# Shaping a helical minibinder against a DUF4158 protein

The starting design is a 75-residue minibinder whose two helices lie against a DUF4158 domain-containing protein from Mycobacteriales. All structures and binding effects here are computed estimates, and none has been checked by experiment.

Target sequence: MRELDQDELIDRWTLIGKEPELVATKRGAAKIGFALMLRFYTEKGRFPRGRSEIHDDAVEYVARQIGVDRTEIAFYDLPAAQARLTEPRSARRWAFVSAASPTPRL

Starting binder: MSREEERRRRERERRRRELEREADKADREIDRAYARLKRLLRRLGGGSRETERAWDRFYEALDRLYDLIAELLAV

Here is the predicted structure of the unmutated complex.
């Protein structure tokens, strides 16, 4: 797996054009999840198949960009994005959607 | 289980299946909007009115899918 350099990180994971406004309409854990899915889809033409397809550096970069605390990143739930992945065309995967995360601790 | 409870359960199941069908449609719309966007960007580059509309269509389709996912979670 290739190292992510800073130029590639910025080019692939920076919100552009109208994207910041669209992301700003989301709240809580949905905000970071939506931003990640938007940028990933823009580059790959599909949603990720699992959390391992998104480097932690990309998650942190996007979180800082949109003002999301690291504790809100822990509430990010990639299975919720995967629930729409009823990939009938190539693979049959059903992900159970969960917006919930472990009980929050502050 | 009462008849009323069973009826409500069947109604929830029908709603869930309808939302799943709508989500499948939205997924296909995203795919089509993305494919069109990529074709236009390749031919015209960014900044044209046509490519801006293609970006908007892609964003709208993605936003709609996320709304449907939120409704499915509430069922």
């Amino acid at each position: 797996m290739r190292e992510l350099d800073q130029d590639e990180l910025i080019d692939r994971w920076t919100l552009i054009g109208k994207e910041p406004e669209l992301v700003a309409t989301k709240r809580g854990a949905a905000k970071i999840g939506f931003a990640l899915m938007l940028r990933f889809y823009t580059e790959k033409g599909r949603f990720p198949r699992g959390r391992s397809e998104i480097h932690d550096d990309a998650v942190e970069y996007v979180a800082r960009q949109i003002g999301v605390d690291r504790t809100e990143i822990a509430f990010y739930d990639l299975p919720a994005a995967q629930a729409r992945l009823t990939e009938p065309r190539s693979a049959r995967r059903w992900a159970f959607v969960s917006a919930a995360s472990p009980t929050p601790r502050l | 289980m009462s008849r009323e409870e069973e009826r409500r359960r069947r109604e929830r199941e029908r709603r869930r299946r309808e939302l799943e069908r709508e989500a499948d449609k939205a997924d296909r719309e995203i795919d089509r909007a993305y494919a069109r966007l990529k074709r236009l960007l390749r031919r015209l580059g960014g900044g044209s009115r046509e490519t801006e509309r293609a970006w908007d269509r892609f964003y709208e389709a993605l936003d709609r899918l996320y709304d449907l996912i939120a409704e499915l979670l509430a069922v």

From the binder's first helix, Ile30 and Tyr34 rest against target Tyr41, while Asp27 pairs with target Arg84. The second helix lays Trp55, Phe58, Tyr59, Leu62, Leu65 and Tyr66 across a largely nonpolar surface that includes target Phe34, Leu38, Tyr41, Thr42 and Phe47. Binder Asp56 and Asp63 form salt bridges with target lysines. Each step swaps binder residues in the best design so far.

## Phenylalanine 58 to valine, aspartate 63 to valine, tyrosine 66 to serine

I'm tempted to drop this variant. Would that mean missing a better binder? No, drop it; predicted binding declines sharply, and no reliable pose emerges.

In the starting design, Phe58 leans on target Tyr41, Asp63 pairs with Lys26, and Tyr66 covers Phe34 and Met37. Removing two rings and a charge probably costs both packing and attraction, though the shares cannot be separated.

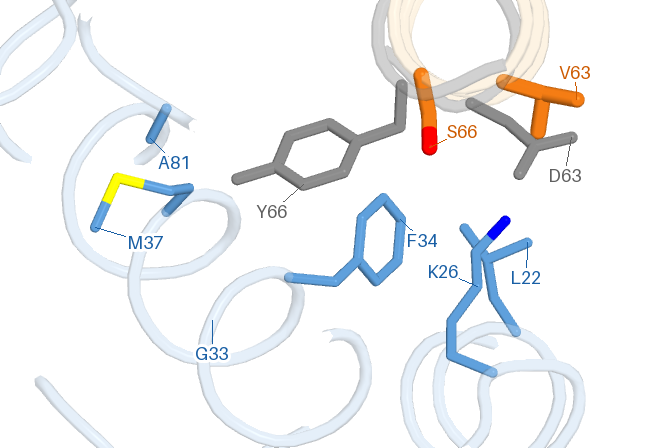
Tyrosine 66 to serine and aspartate 63 to valine near target Lys26, Phe34 and Met37, with old side chains gray, new ones orange and target residues blue. Only one of the repeated predictions is pictured each time, with dashes for its possible hydrogen bonds; the text follows the consensus of the predictions, so the two can differ.

## Leucine 62 to aspartate, aspartate 63 to glutamate, leucine 73 to isoleucine

Would these swaps leave the binder binding any differently from the best design so far? Yes, far more weakly in the prediction, with no dependable placement.

Leu62 normally nestles among target Phe34, Leu38 and Phe47. Burying a charge there is costly, making aspartate the likeliest culprit, though it is not tested alone. Glutamate keeps the charge that attracts target Lys26, and Leu73 has no lasting contact to lose.

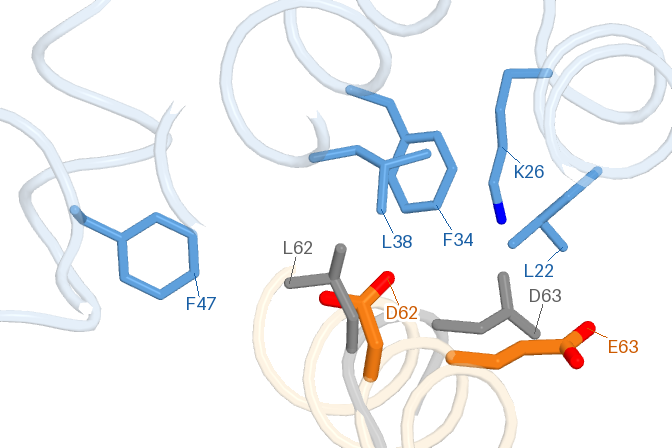
Leucine 62 to aspartate and aspartate 63 to glutamate near target Lys26, Phe34, Leu38 and Phe47.

## Aspartate 27 to alanine, tyrosine 34 to asparagine, leucine 73 to methionine

True or false: with these swaps, the binder no longer binds as well as the best design so far. True, it is predicted to bind much less well, and its position becomes uncertain.

Alanine cannot keep Asp27's salt bridge to target Arg84. Binder Tyr34 lies against target Tyr41, Thr42 and Gly45 and hydrogen-bonds to the Thr42 backbone, contacts that a short asparagine would struggle to reproduce. Either loss could matter, while position 73 starts without a stable partner.

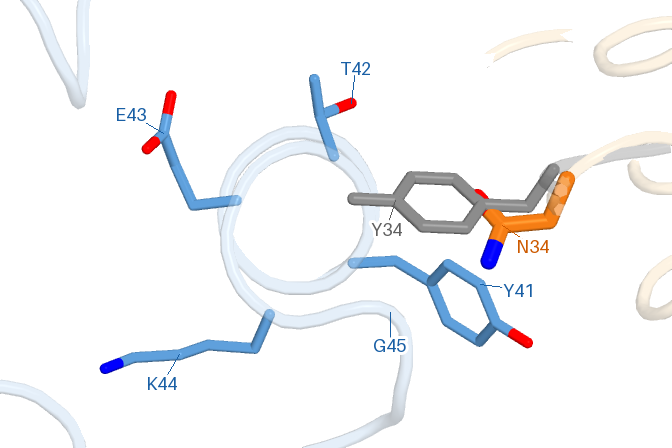
Tyrosine 34 to asparagine beside target Tyr41, Thr42 and Gly45.

## Phenylalanine 58 to tryptophan

How does this variant fare against the best design so far? It fares far worse in the model, which finds no convincing pose.

Phe58, on the second helix, sits against target Tyr41. Tryptophan is also aromatic, but its larger double ring may not fit between the proteins.

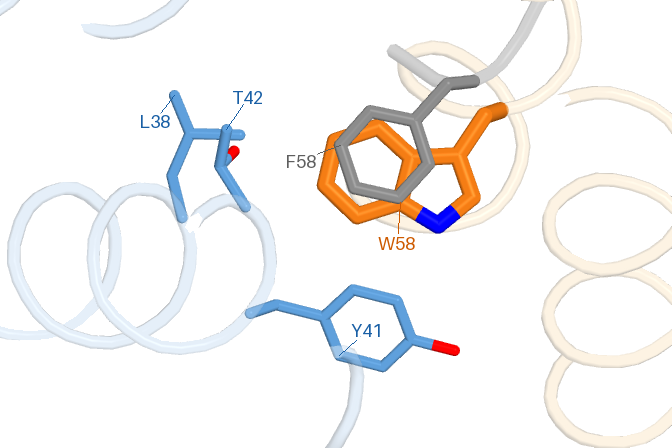
Phenylalanine 58 to tryptophan beside target Leu38, Tyr41 and Thr42.

## Tyrosine 34 to asparagine

How does this swap alone affect the thermodynamic favorability of binding? The predicted favorability drops steeply, and the binder has no settled position.

This step isolates one member of the earlier trio, and it is enough to do the damage. Asparagine can form hydrogen bonds, but it probably lacks the reach for the target's Thr42 backbone and the broad face to cover Tyr41 and Gly45.

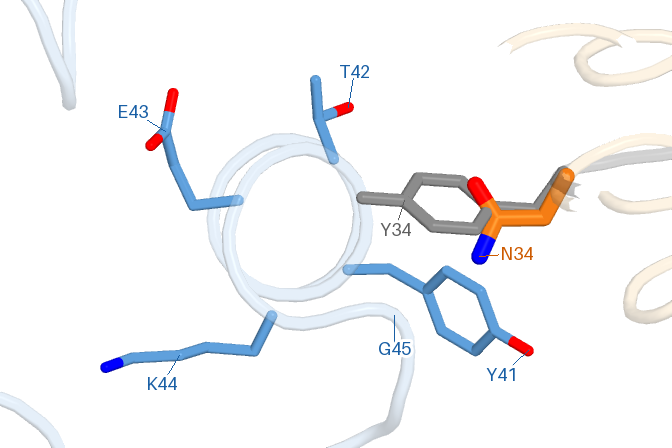
Tyrosine 34 to asparagine near target residues Tyr41 through Gly45.

## Aspartate 31 to histidine

True or false: this swap makes the binder weaker. False, it becomes a much stronger binder in the prediction, and His31 is carried forward.

Asp31, on the first helix, only grazes target Tyr41, and histidine lightly brushes both Tyr41 and Gly45. The pose shifts, bringing binder Leu65 against target Trp94. A mostly neutral ring may suit this edge better than a negative charge, but such light contacts do not explain so large a gain.

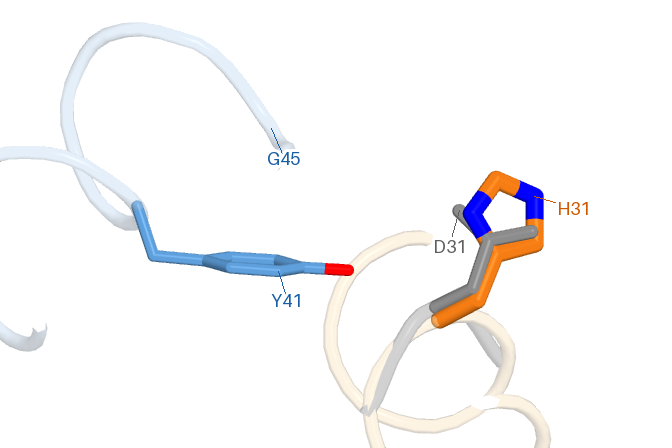
Aspartate 31 to histidine beside target Tyr41 and Gly45.

## Tryptophan 55 to phenylalanine

Would dropping this variant mean missing a better binder? No; its computed binding falls far below that of the best design so far, the His31 design.

Trp55 rests on target Thr42, whereas phenylalanine holds no consistent contact, presumably because it is too short. The pose moves: binder Leu72 and Leu73 meet target Leu85 and Ala81, respectively, while binder Leu65 leaves Trp94. The new contacts apparently fail to compensate.

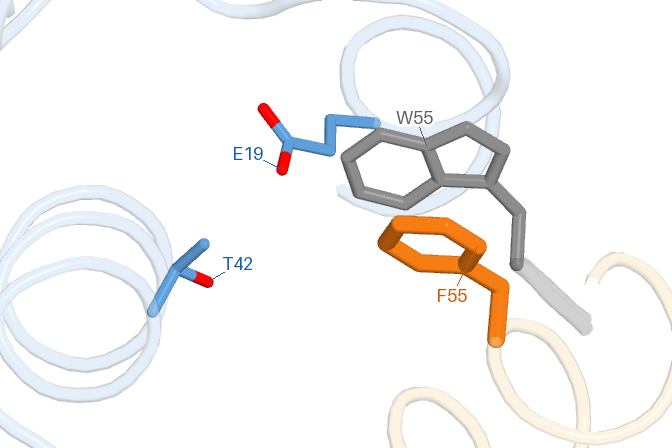
Tryptophan 55 to phenylalanine near target Glu19 and Thr42.

## Aspartate 27 to leucine, tyrosine 66 to leucine, isoleucine 69 to serine

Would these swaps change how the binder holds the target? Yes, it is expected to bind far more weakly.

In the His31 design, Asp27 pairs with target Arg93 and touches Trp94; leucine merely skims Phe47 and Leu85. Tyr66 hydrogen-bonds to the backbone of target Gly33 and Phe34 and spreads onto Met37, Val97 and Ser98, but leucine keeps only the packing against Phe34. Ser69 loses isoleucine's contact with target Trp94.

Binder His31 gains a hydrogen bond to target Tyr41, and binder Asp63 meets Phe34, but the combined losses seem to outweigh these additions.

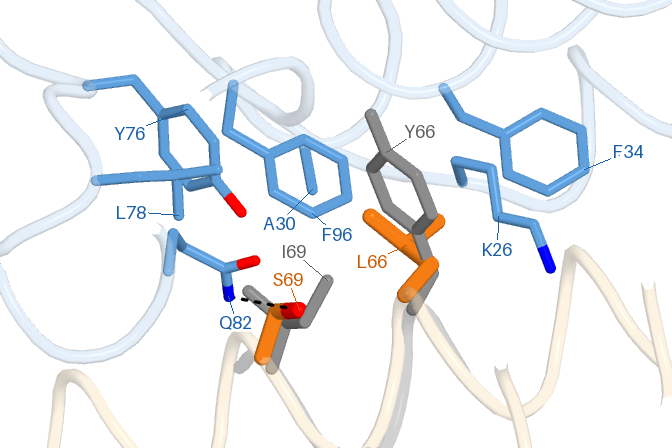
Tyrosine 66 to leucine and isoleucine 69 to serine near target Phe34, Gln82 and Phe96.

## Serine 2 to leucine

True or false: with this swap, the binder no longer binds as well as the best design so far. False; it is predicted to bind about as well.

Position 2 lies in the loop at the binder's beginning, where neither side chain keeps contact with the target. The swap is not kept.

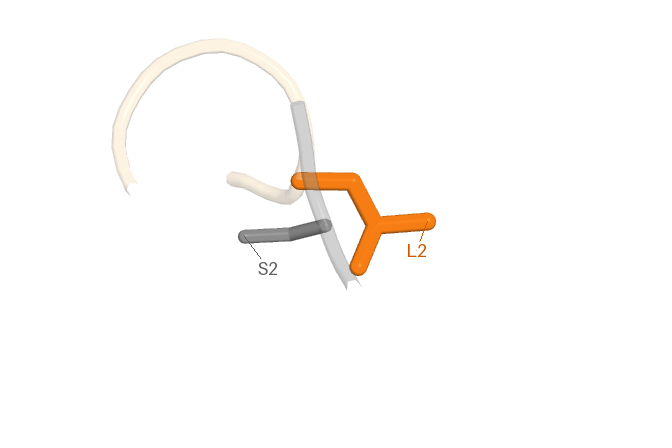
Serine 2 to leucine, with no target residue near enough to draw.

## Aspartate 56 to arginine

How does this variant fare against the best design so far? It fares much worse in the calculation, yielding no trustworthy complex.

Asp56, on the second helix, forms a salt bridge with target Lys18. Arginine reverses the charge, probably turning attraction into repulsion.

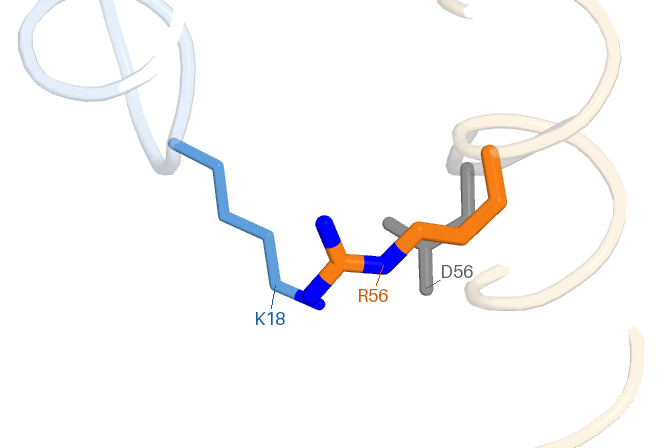
Aspartate 56 to arginine beside target Lys18.

## Tyrosine 34 to leucine, tyrosine 59 to phenylalanine, alanine 74 to glycine

How do these swaps affect the favorability of binding? The modeled favorability goes far down, and the pose is unresolved.

Leucine cannot make Tyr34's hydrogen bond to the target's Thr42 backbone. Phe59 keeps a ring that could cover target Leu22 and Leu38 but lacks the hydroxyl that bonds to Glu19. Ala74 only brushes target Thr103, though glycine may loosen the helix end. No one swap can be singled out.

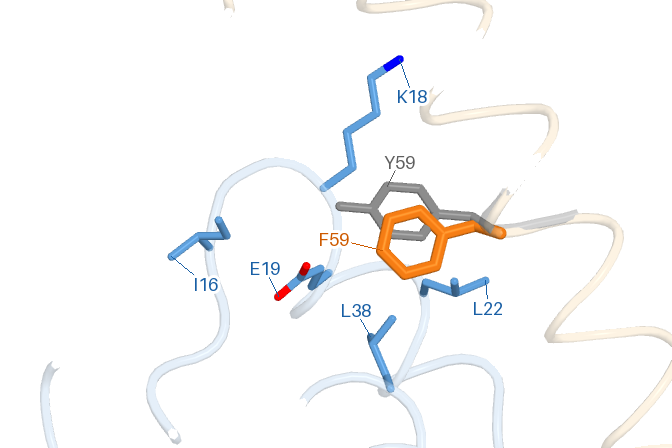
Tyrosine 59 to phenylalanine near target Glu19, Leu22 and Leu38.

## Tyrosine 34 to asparagine, with His31 present

True or false: this swap weakens the best design so far. True, predicted binding becomes far weaker, again without a credible pose.

Binder Tyr34 makes the same contacts with target Tyr41, Thr42 and Gly45 as it does at the start. Whatever His31 adds, it does not appear to replace them.

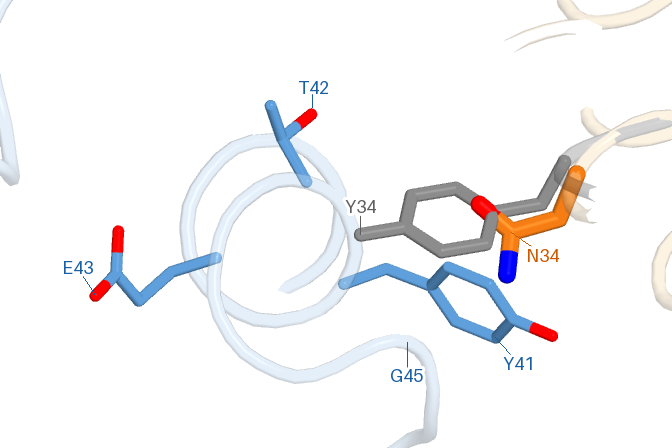
Tyrosine 34 to asparagine next to target Tyr41, Thr42, Glu43 and Gly45.

## Leucine 41 to glutamate, isoleucine 69 to leucine, leucine 73 to glutamate

Would setting this variant aside mean missing a better binder? Yes, keep it; it is predicted to bind better, and all three swaps are carried forward.

Position 69 trades target Trp94 for Ala81 and Leu85, a nonpolar patch that leucine's shape may suit. Leu73 lies against target Ala95, whereas Glu73 just grazes Ala80 and Ala81. Binder position 41 has no lasting contact either way, and binder Phe58 gains target Thr42. The credit belongs to the group.

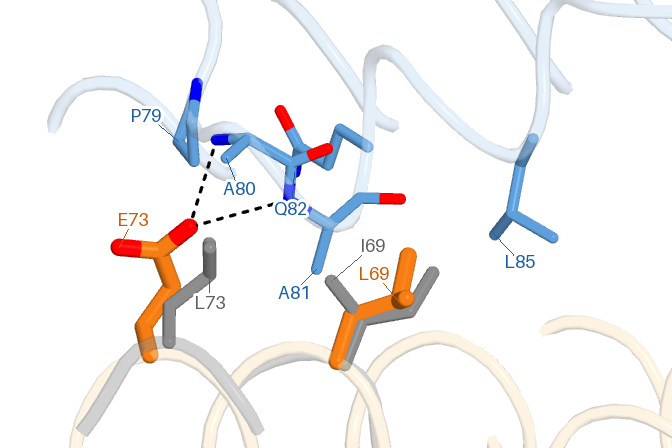
Isoleucine 69 to leucine and leucine 73 to glutamate near target Ala80, Ala81 and Leu85.

## Aspartate 27 to serine, tyrosine 34 to asparagine, glutamate 73 to methionine

Would this variant bind any differently from the new best design so far? Yes, much more weakly by the model's estimate, with no clear docking position.

Asp27 now only skims target Phe47 and Arg89, and Glu73's contacts are similarly light. Binder Tyr34 still grips target Thr42 and its neighbors, so asparagine, already damaging alone, is the likeliest cause.

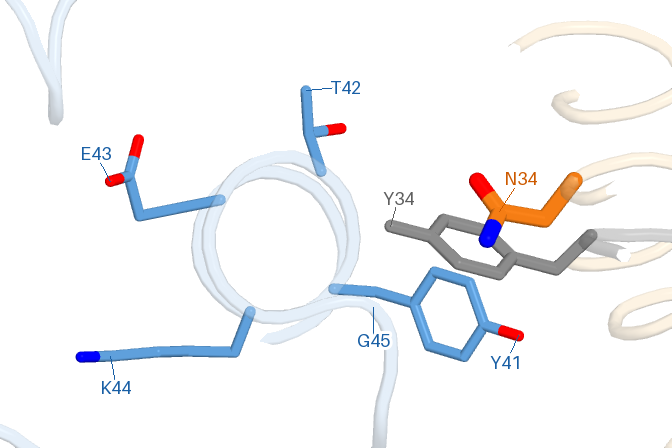
Tyrosine 34 to asparagine alongside target Tyr41, Thr42, Lys44 and Gly45.

## Arginine 17 to leucine, leucine 65 to isoleucine, tyrosine 66 to arginine

True or false: with these swaps, the binder falls short of the best design so far. True, it is expected to bind far less well and cannot be placed reliably.

Arg17 has no regular partner. Leu65 fits against target Phe47 and Leu85, and Tyr66 against Phe34, Met37 and Gln82. Isoleucine's branching could disturb the first patch, while arginine brings charge to the largely nonpolar second. Either or both may be responsible.

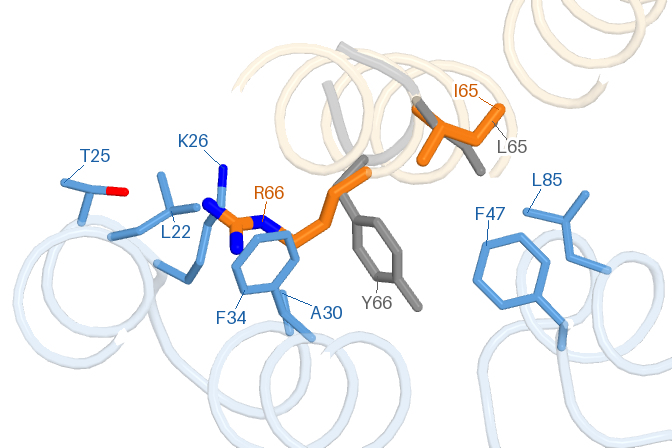
Leucine 65 to isoleucine and tyrosine 66 to arginine near target Phe34, Phe47 and Leu85.

## Glutamate 20 to alanine, leucine 62 to glutamine, glutamate 73 to leucine

How does this variant compare with the best design so far? It fares far worse in the prediction, and no persuasive pose appears.

Alanine shortens a side chain that lies against target Trp94, and Leu73 replaces a light touch on Ala80 and Ala81. Gln62 puts a polar group among target Phe34, Leu38 and Phe47. This echoes the aspartate variant and suggests the pocket prefers a nonpolar residue, though neither swap is isolated.

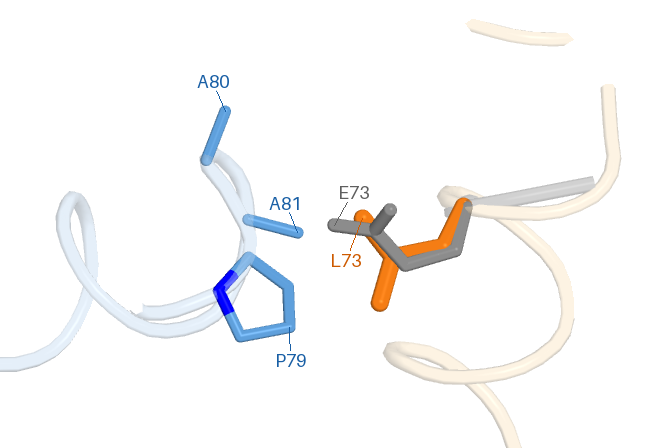
Glutamate 73 to leucine near target Pro79, Ala80 and Ala81.

## What this target wants

The best design overall carries aspartate 31 to histidine, leucine 41 to glutamate, isoleucine 69 to leucine and leucine 73 to glutamate. It is predicted to bind far better than the start, with a confidently modeled interface.

Final binder: MSREEERRRRERERRRRELEREADKADREIHRAYARLKRLERRLGGGSRETERAWDRFYEALDRLYDLLAELEAV

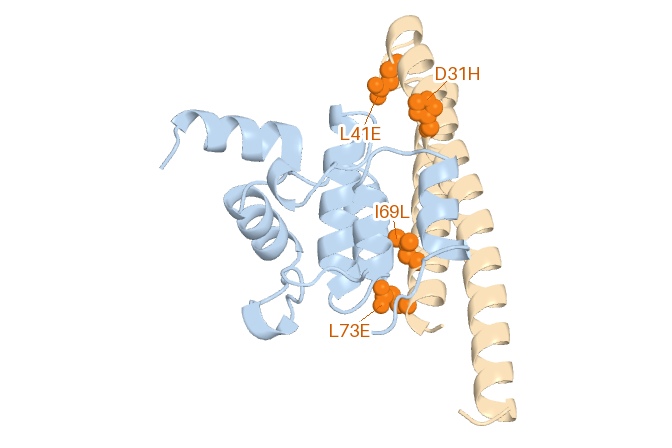
The final complex, with the target pale blue, the binder pale orange and side chains that differ from the start as orange spheres.

Single swaps give the clearest lessons. The predictions favor binder Tyr34 for packing and a backbone hydrogen bond at target Thr42, Trp55 against that same threonine, Phe58 against Tyr41, a negative Asp56 opposite Lys18, and histidine over aspartate at position 31.

With less certainty, from grouped swaps and contacts, they favor nonpolar binder residues at 30, 62, 65 and 69, covering target Phe34, Leu38, Tyr41, Phe47 and Leu85. Binder Tyr59 bonds to target Glu19, Asp63 pairs with Lys26, and Tyr66 covers Phe34 and Met37, while binder Glu20, Ala23 and Asp24 meet target Trp94.

The predictions argue against shrinking binder Tyr34 or Trp55, enlarging Phe58 and reversing the charge at 56, and probably against a polar residue at 62 or the loss of the ring at 66.